# Design review: an antibody Fv against a Bacillota plasmid stabilization protein

The starting design is an antibody Fv modelled against a mostly helical patch of a plasmid stabilization protein from Bacillota. All structures and binding effects described here are computed, not measured.

Target sequence: MNQNYKIVINKNALKFINKQDTQQRKRILSAIYGLPKGDVKKLKGNEYYRLRIGDIRVIFTKNDKELIILVIDIGNRGQVYEGL

Starting design: VH: EVQLVESGGGLVQPGGSLRLSCAASGFTGDIKGMNWVRQAPGKGLEWVGEIFSVPNLVTTHYAESVKGRFTISRDDSKNSLYLQMNSLKTEDTAVYYCARSTLTTTGTGSTFTYFDPWGQGTTVTVSS VL: DIVMTQTPLSLSVTPGQPASISCKSSQSVVSSDGYTYLNWVLQKPGQSPQRLIYEASNRDSGVPDRFSGSGSGTDFTLKISRVEAEDVGVYYCMQYRDKPTFGQGTKLEIK

Residues are numbered sequentially along each chain. Target Lys26 forms a salt bridge with heavy Glu50, hydrogen-bonds to heavy Tyr114 and lies against heavy Phe52 and Phe112. Heavy Phe112 also meets target Gln23 and Arg27. In CDR-H2, heavy Val54 and Leu57 rest on target Tyr33, with Leu57 also reaching target Leu29.

Light Tyr96, Arg97 and Asp98 in CDR-L3 hold the target stretch from Asp21 to Gln23. In CDR-L1, light Ser31 hydrogen-bonds to target Asp21, light Asp33 pairs with target Arg27, and light Tyr37 leans on target Gln23. This design is the initial running best.

## CDR-H3, CDR-H2 and CDR-L3

With heavy T108S, the predicted association with the target seems to hold. Neither threonine nor serine makes a lasting target contact from this CDR-H3 position, so the lost methyl group probably matters little. The substitution is not kept.

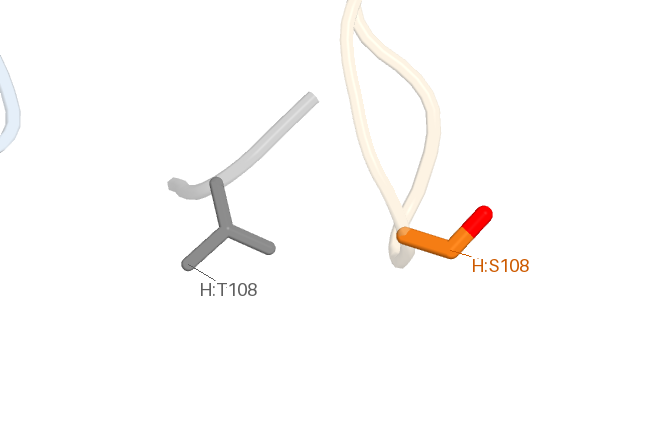
Heavy T108S, with the old binder laid onto the new pose, the old side chain gray and the new one orange; target residues, blue in close-ups, are too distant to draw here. These views use one predicted model apiece and draw its polar contacts as dashes; the text follows the consensus of the predictions, so the two can differ.

Assuming the binder acquires heavy V54N, the complex is expected to be less stable. Valine lies against target Tyr33, whereas the asparagine candidate cannot be placed reliably. A polar amide is probably a poorer partner for that ring, and valine stays.

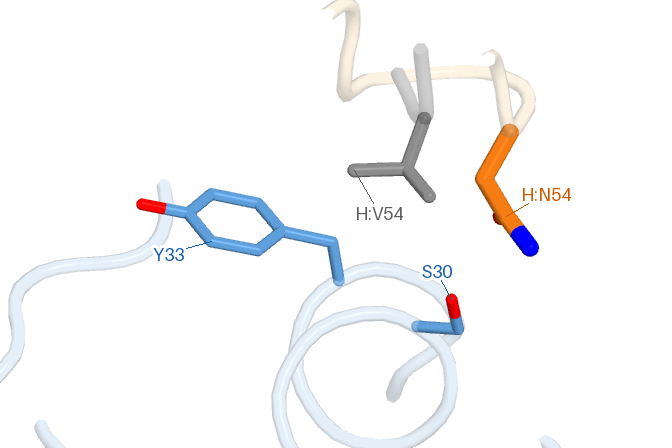
Heavy V54N, with target Ser30 and Tyr33.

The light K99R candidate shows essentially unchanged predicted binding. Lysine and arginine both only graze target Thr22, so exchanging one positive side chain for another appears to offer nothing. The running best keeps lysine.

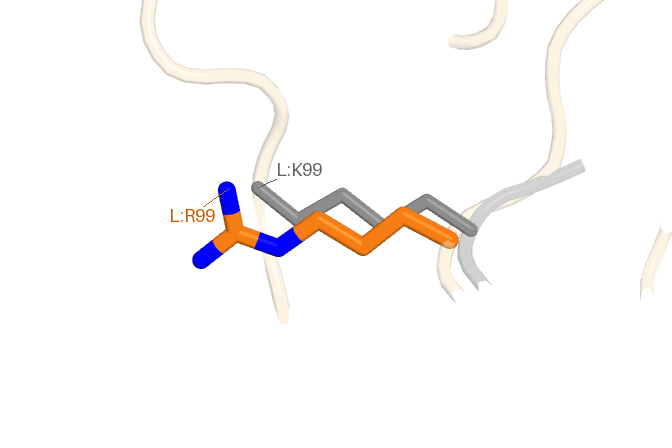
Light K99R, with no target residue near enough to draw.

With light D98P, the modelled association seems to deteriorate. Aspartate sits against target Asp21 and hydrogen-bonds to both the backbone and side chain of target Thr22, while the proline candidate's placement is uncertain. Proline has no polar side chain to make those bonds and may also distort the loop. Aspartate stays.

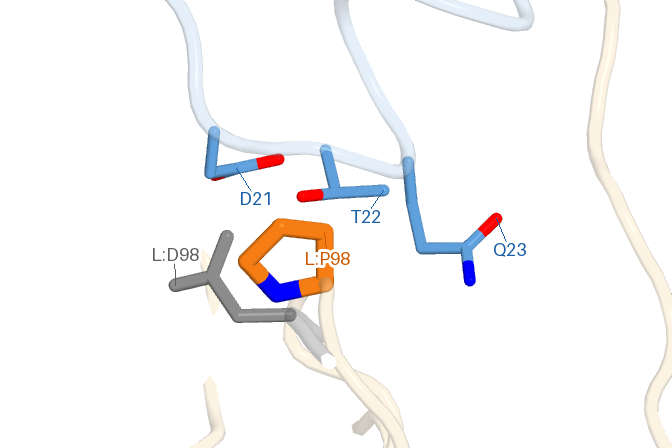
Light D98P laid onto the earlier design's pose, with target Asp21, Thr22 and Gln23.

If the binder takes heavy Y114T, the complex is predicted to lose stability. Tyrosine hydrogen-bonds to target Lys26, and with threonine no dependable binding geometry emerges. Threonine also has a hydroxyl, but probably holds it too close to the backbone to reach the lysine. The candidate is set aside.

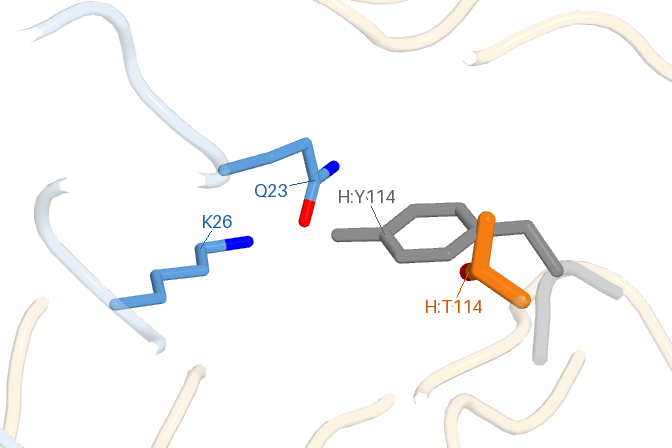
Heavy Y114T laid onto the earlier design's pose, with target Gln23 and Lys26.

The heavy Y114N candidate shows reduced predicted binding. Its position on the target is also unresolved, leaving no evident replacement for the bond to target Lys26. Both short polar replacements fall behind, which suggests that tyrosine's reach or ring matters. Tyrosine is retained.

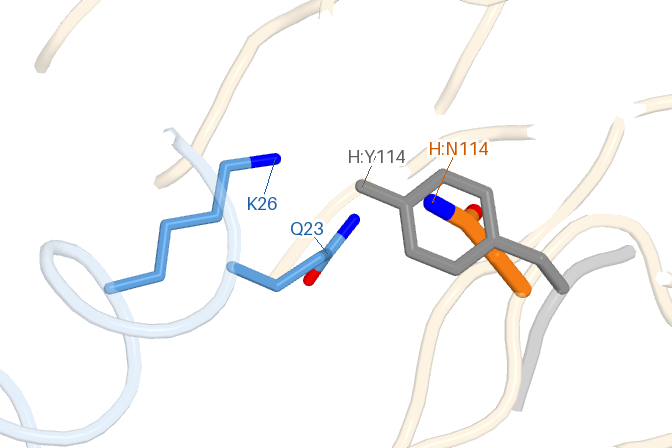
Heavy Y114N laid onto the earlier design's pose, with target Gln23 and Lys26.

With heavy T108E, the computed association seems to weaken. Threonine has no persistent target contact to lose, and the glutamate candidate cannot be positioned with confidence, so contacts do not explain the result. Since serine is tolerated, the added charge or length may be responsible. Threonine stays.

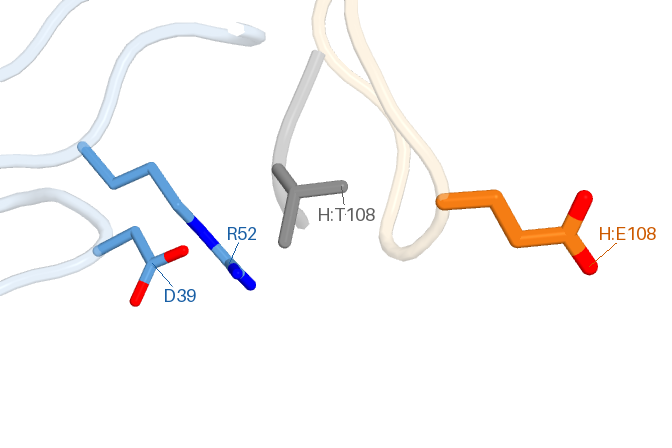
Heavy T108E laid onto the earlier design's pose, with target Asp39 and Arg52.

Assuming the binder acquires light Y96R, the modelled complex will be less stable. Tyrosine bonds to target Gln23 through its backbone, which arginine could do in principle, yet this candidate finds no reliable fit. The ring may support the shape of CDR-L3, or a positive charge may be unwelcome near target Lys26. The substitution is dropped.

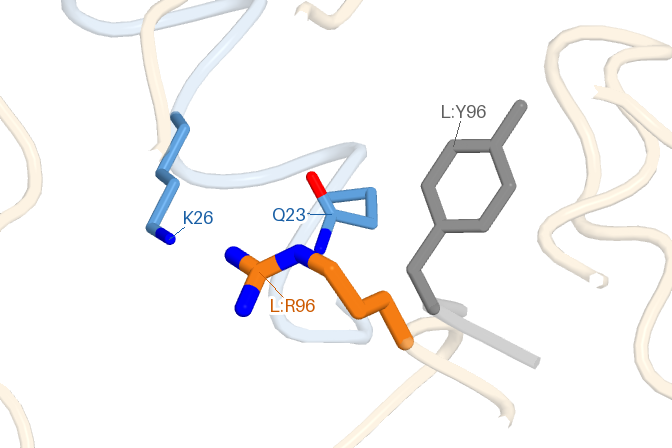
Light Y96R, with target Gln23 and Lys26.

The heavy T108V candidate shows about the same predicted binding as the running best. Valine, like threonine, makes no sustained target contact. Elsewhere, light Arg97 gains a salt bridge with target Asp21, and light Asp33 loses its packing against target Arg27. The starting design remains the running best.

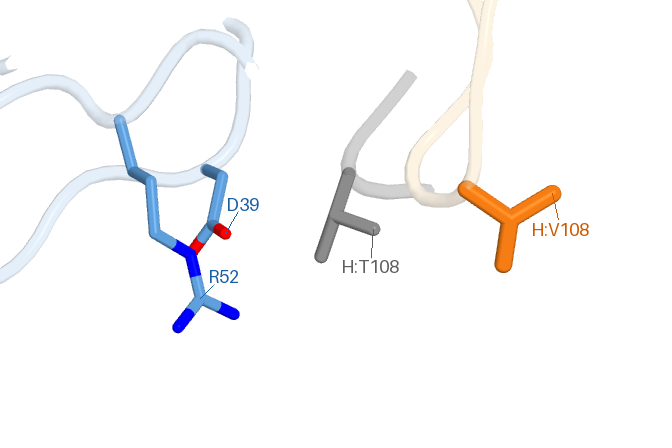
Heavy T108V, with target Asp39 and Arg52.

## The heavy loops along the target helix

With heavy G33D, the predicted association seems to improve. Glycine at this CDR-H1 position has no regular contact with the target, whereas aspartate forms a salt bridge with target Lys26. The gain probably comes from giving that lysine another acidic partner alongside heavy Glu50. This candidate becomes the running best.

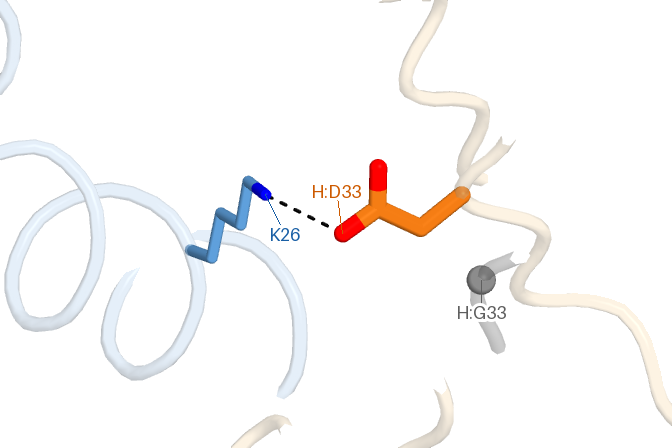
Heavy G33D, with target Lys26.

If the binder takes heavy S110I, the complex is expected to be about as stable as before. Serine only brushes target Arg27, while isoleucine hydrogen-bonds to it through its own backbone. Light Tyr37 gains a hydrogen bond to the same arginine. These added contacts bring no clear benefit, and serine stays.

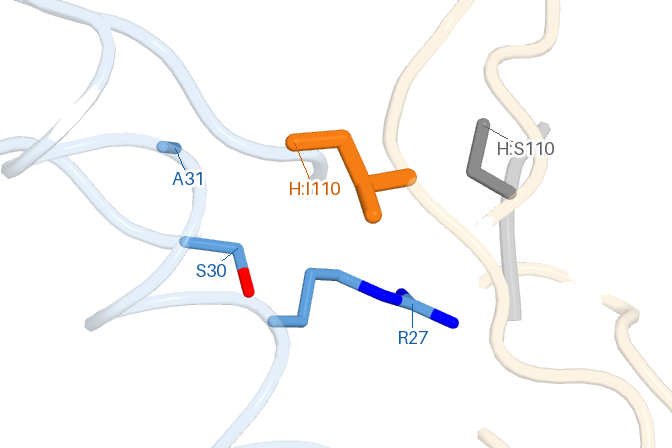
Heavy S110I, with target Arg27, Ser30 and Ala31.

The heavy P55R candidate shows greatly improved predicted binding. Proline scarcely reaches target Tyr33, but arginine lies against it and hydrogen-bonds to the backbones of target Tyr5 and Tyr33. A long side chain tipped with hydrogen-bond donors suits exposed backbone carbonyls, which plausibly explains the gain, although removing proline may also relax CDR-H2. The running best now carries heavy G33D and P55R.

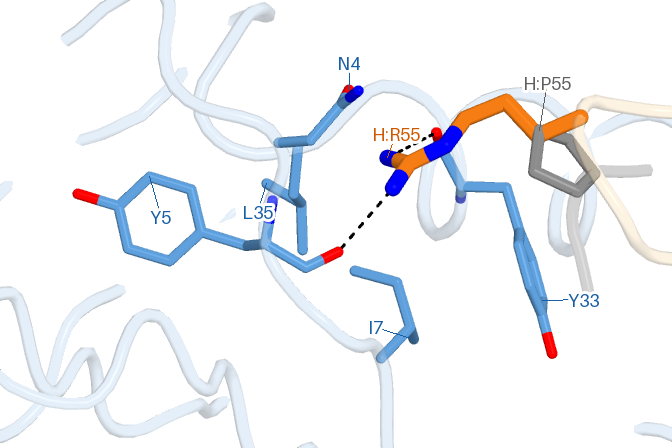
Heavy P55R, with target Asn4, Tyr5, Ile7, Tyr33 and Leu35.

## The light loops and CDR-H3 around target Asp21 to Arg27

With light Y37I, the modelled association seems to deteriorate. Isoleucine still rests on target Gln23, but the surrounding contacts shift. Hydrogen bonds from heavy Tyr114 to target Gln23 and from light Ser31 to target Asp21 disappear, as does the packing of light Asp33 against target Gln24. Heavy Phe112 gains a backbone hydrogen bond to target Gln23. A branched side chain may fill this space less well than a flat ring, and the substitution is not kept.

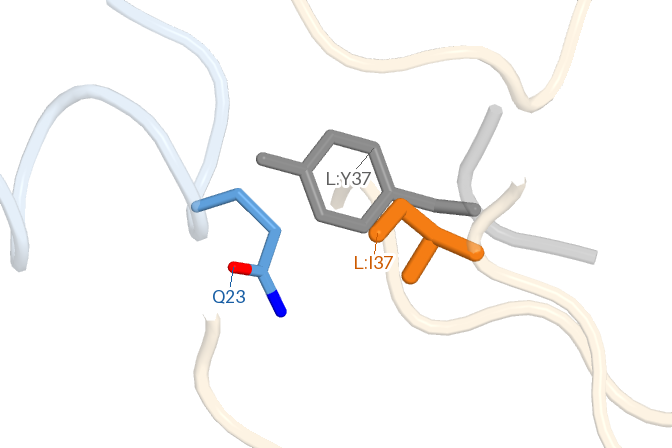
Light Y37I, with target Gln23.

Assuming the binder acquires light D98S, the complex is predicted to be less stable. Serine only skims target Thr22, giving up aspartate's hydrogen bonds to it and its contact with target Asp21. Light Asp33 also loses its packing against target Gln24. Together with the proline result, this suggests a need for aspartate's reach and acceptor oxygens, so aspartate stays.

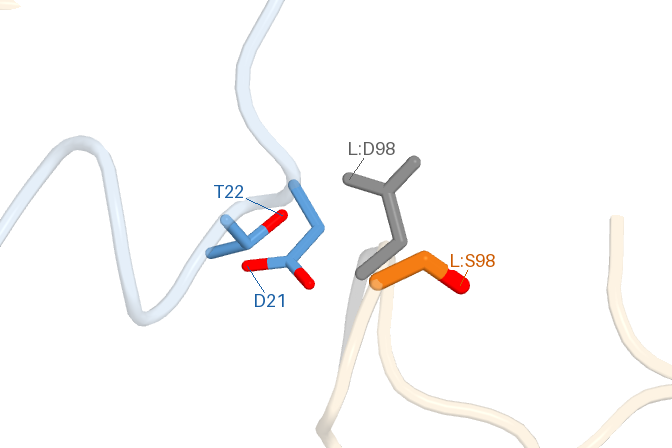
Light D98S, with target Asp21 and Thr22.

The candidate combining heavy T108Y, heavy T111Y, light Y37F and light R97K shows improved predicted binding. Heavy Tyr108, like the threonine before it, has no lasting target contact. Heavy Tyr111 settles against target Arg27, where threonine has no steady partner. Light Phe37 preserves the packing against target Gln23. Light Lys97 keeps the salt bridge with target Asp21 and the backbone-to-backbone bond with target Gln23, but loses arginine's packing against Asp21 and its backbone bond with target Thr22.

Elsewhere, backbone hydrogen bonds form from heavy Phe112 to target Gln23 and from light Lys99 to target Thr22. Heavy Tyr114, light Ser31 and light Ser32 lose hydrogen bonds to target Gln23, Asp21 and Gln24, respectively. An aromatic ring against arginine is often favorable, but no single substitution can be credited here. All four enter the running best.

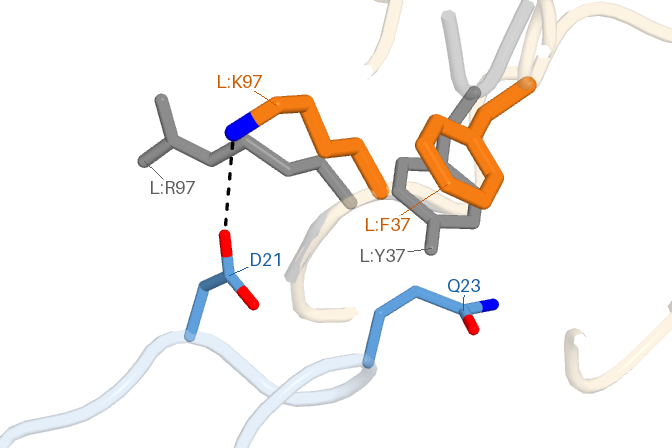
Light R97K and Y37F, with target Asp21 and Gln23.

With light K97V, the computed association seems to hold. Valine loses the salt bridge with target Asp21 but preserves the backbone-to-backbone bond with target Gln23. The main chain therefore appears to matter more than the charge at this position. The running best keeps lysine.

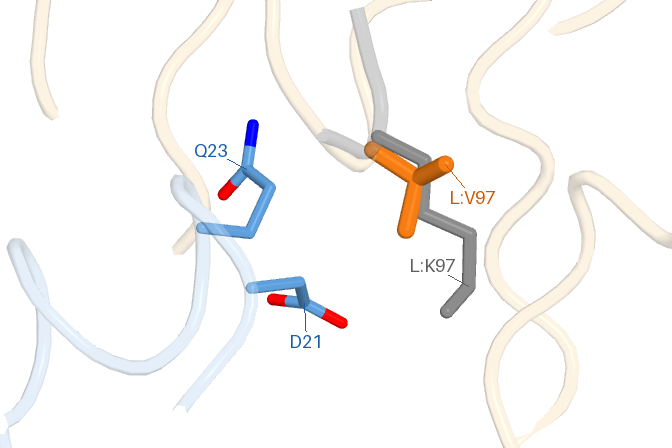
Light K97V, with target Asp21 and Gln23.

## The interface as a whole

The best design overall carries heavy G33D, P55R, T108Y and T111Y, with light Y37F and R97K. It is predicted to bind far better than the starting design, and its interface is modelled with confidence. That model also shows heavy framework His61 lying against target Arg25 and hydrogen-bonding to it. Heavy Ser110 makes a backbone bond to target Arg27, so that bond does not require isoleucine.

Final design: VH: EVQLVESGGGLVQPGGSLRLSCAASGFTGDIKDMNWVRQAPGKGLEWVGEIFSVRNLVTTHYAESVKGRFTISRDDSKNSLYLQMNSLKTEDTAVYYCARSTLTTTGYGSYFTYFDPWGQGTTVTVSS VL: DIVMTQTPLSLSVTPGQPASISCKSSQSVVSSDGYTFLNWVLQKPGQSPQRLIYEASNRDSGVPDRFSGSGSGTDFTLKISRVEAEDVGVYYCMQYKDKPTFGQGTKLEIK

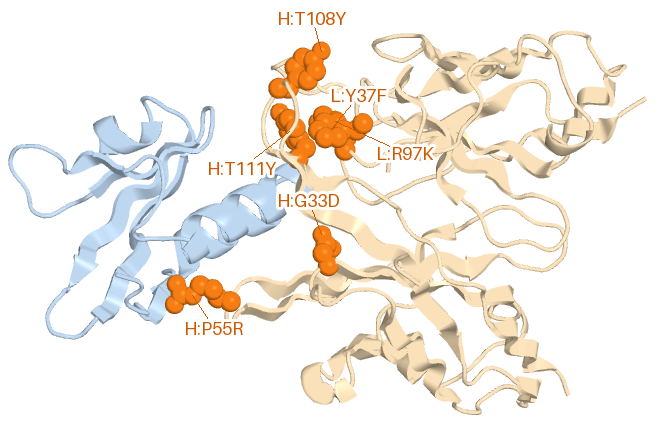
The whole final complex, with the target pale blue, the binder pale orange and side chains that differ from the start as orange spheres.

The predictions favor a binder that surrounds target Lys26 with acidic side chains at heavy 33 and 50 and aromatic ones at heavy 52, 112 and 114. Around target Tyr33, they favor nonpolar residues at heavy 54 and 57, plus an arginine at heavy 55 that reaches the target backbone and gives the largest single gain. Along target Asp21 to Gln23, they favor aspartate at light 98 and preserved backbone bonds from light 96 and 97, with the charge at 97 apparently optional. An aromatic ring seems preferable at light 37, while tyrosine at heavy 111 is supported only as part of a combination.

The predictions argue against short polar residues at heavy 114, asparagine at heavy 54 and glutamate at the otherwise tolerant heavy 108. On the light chain, they disfavor isoleucine at 37, arginine at 96, and proline or serine at 98.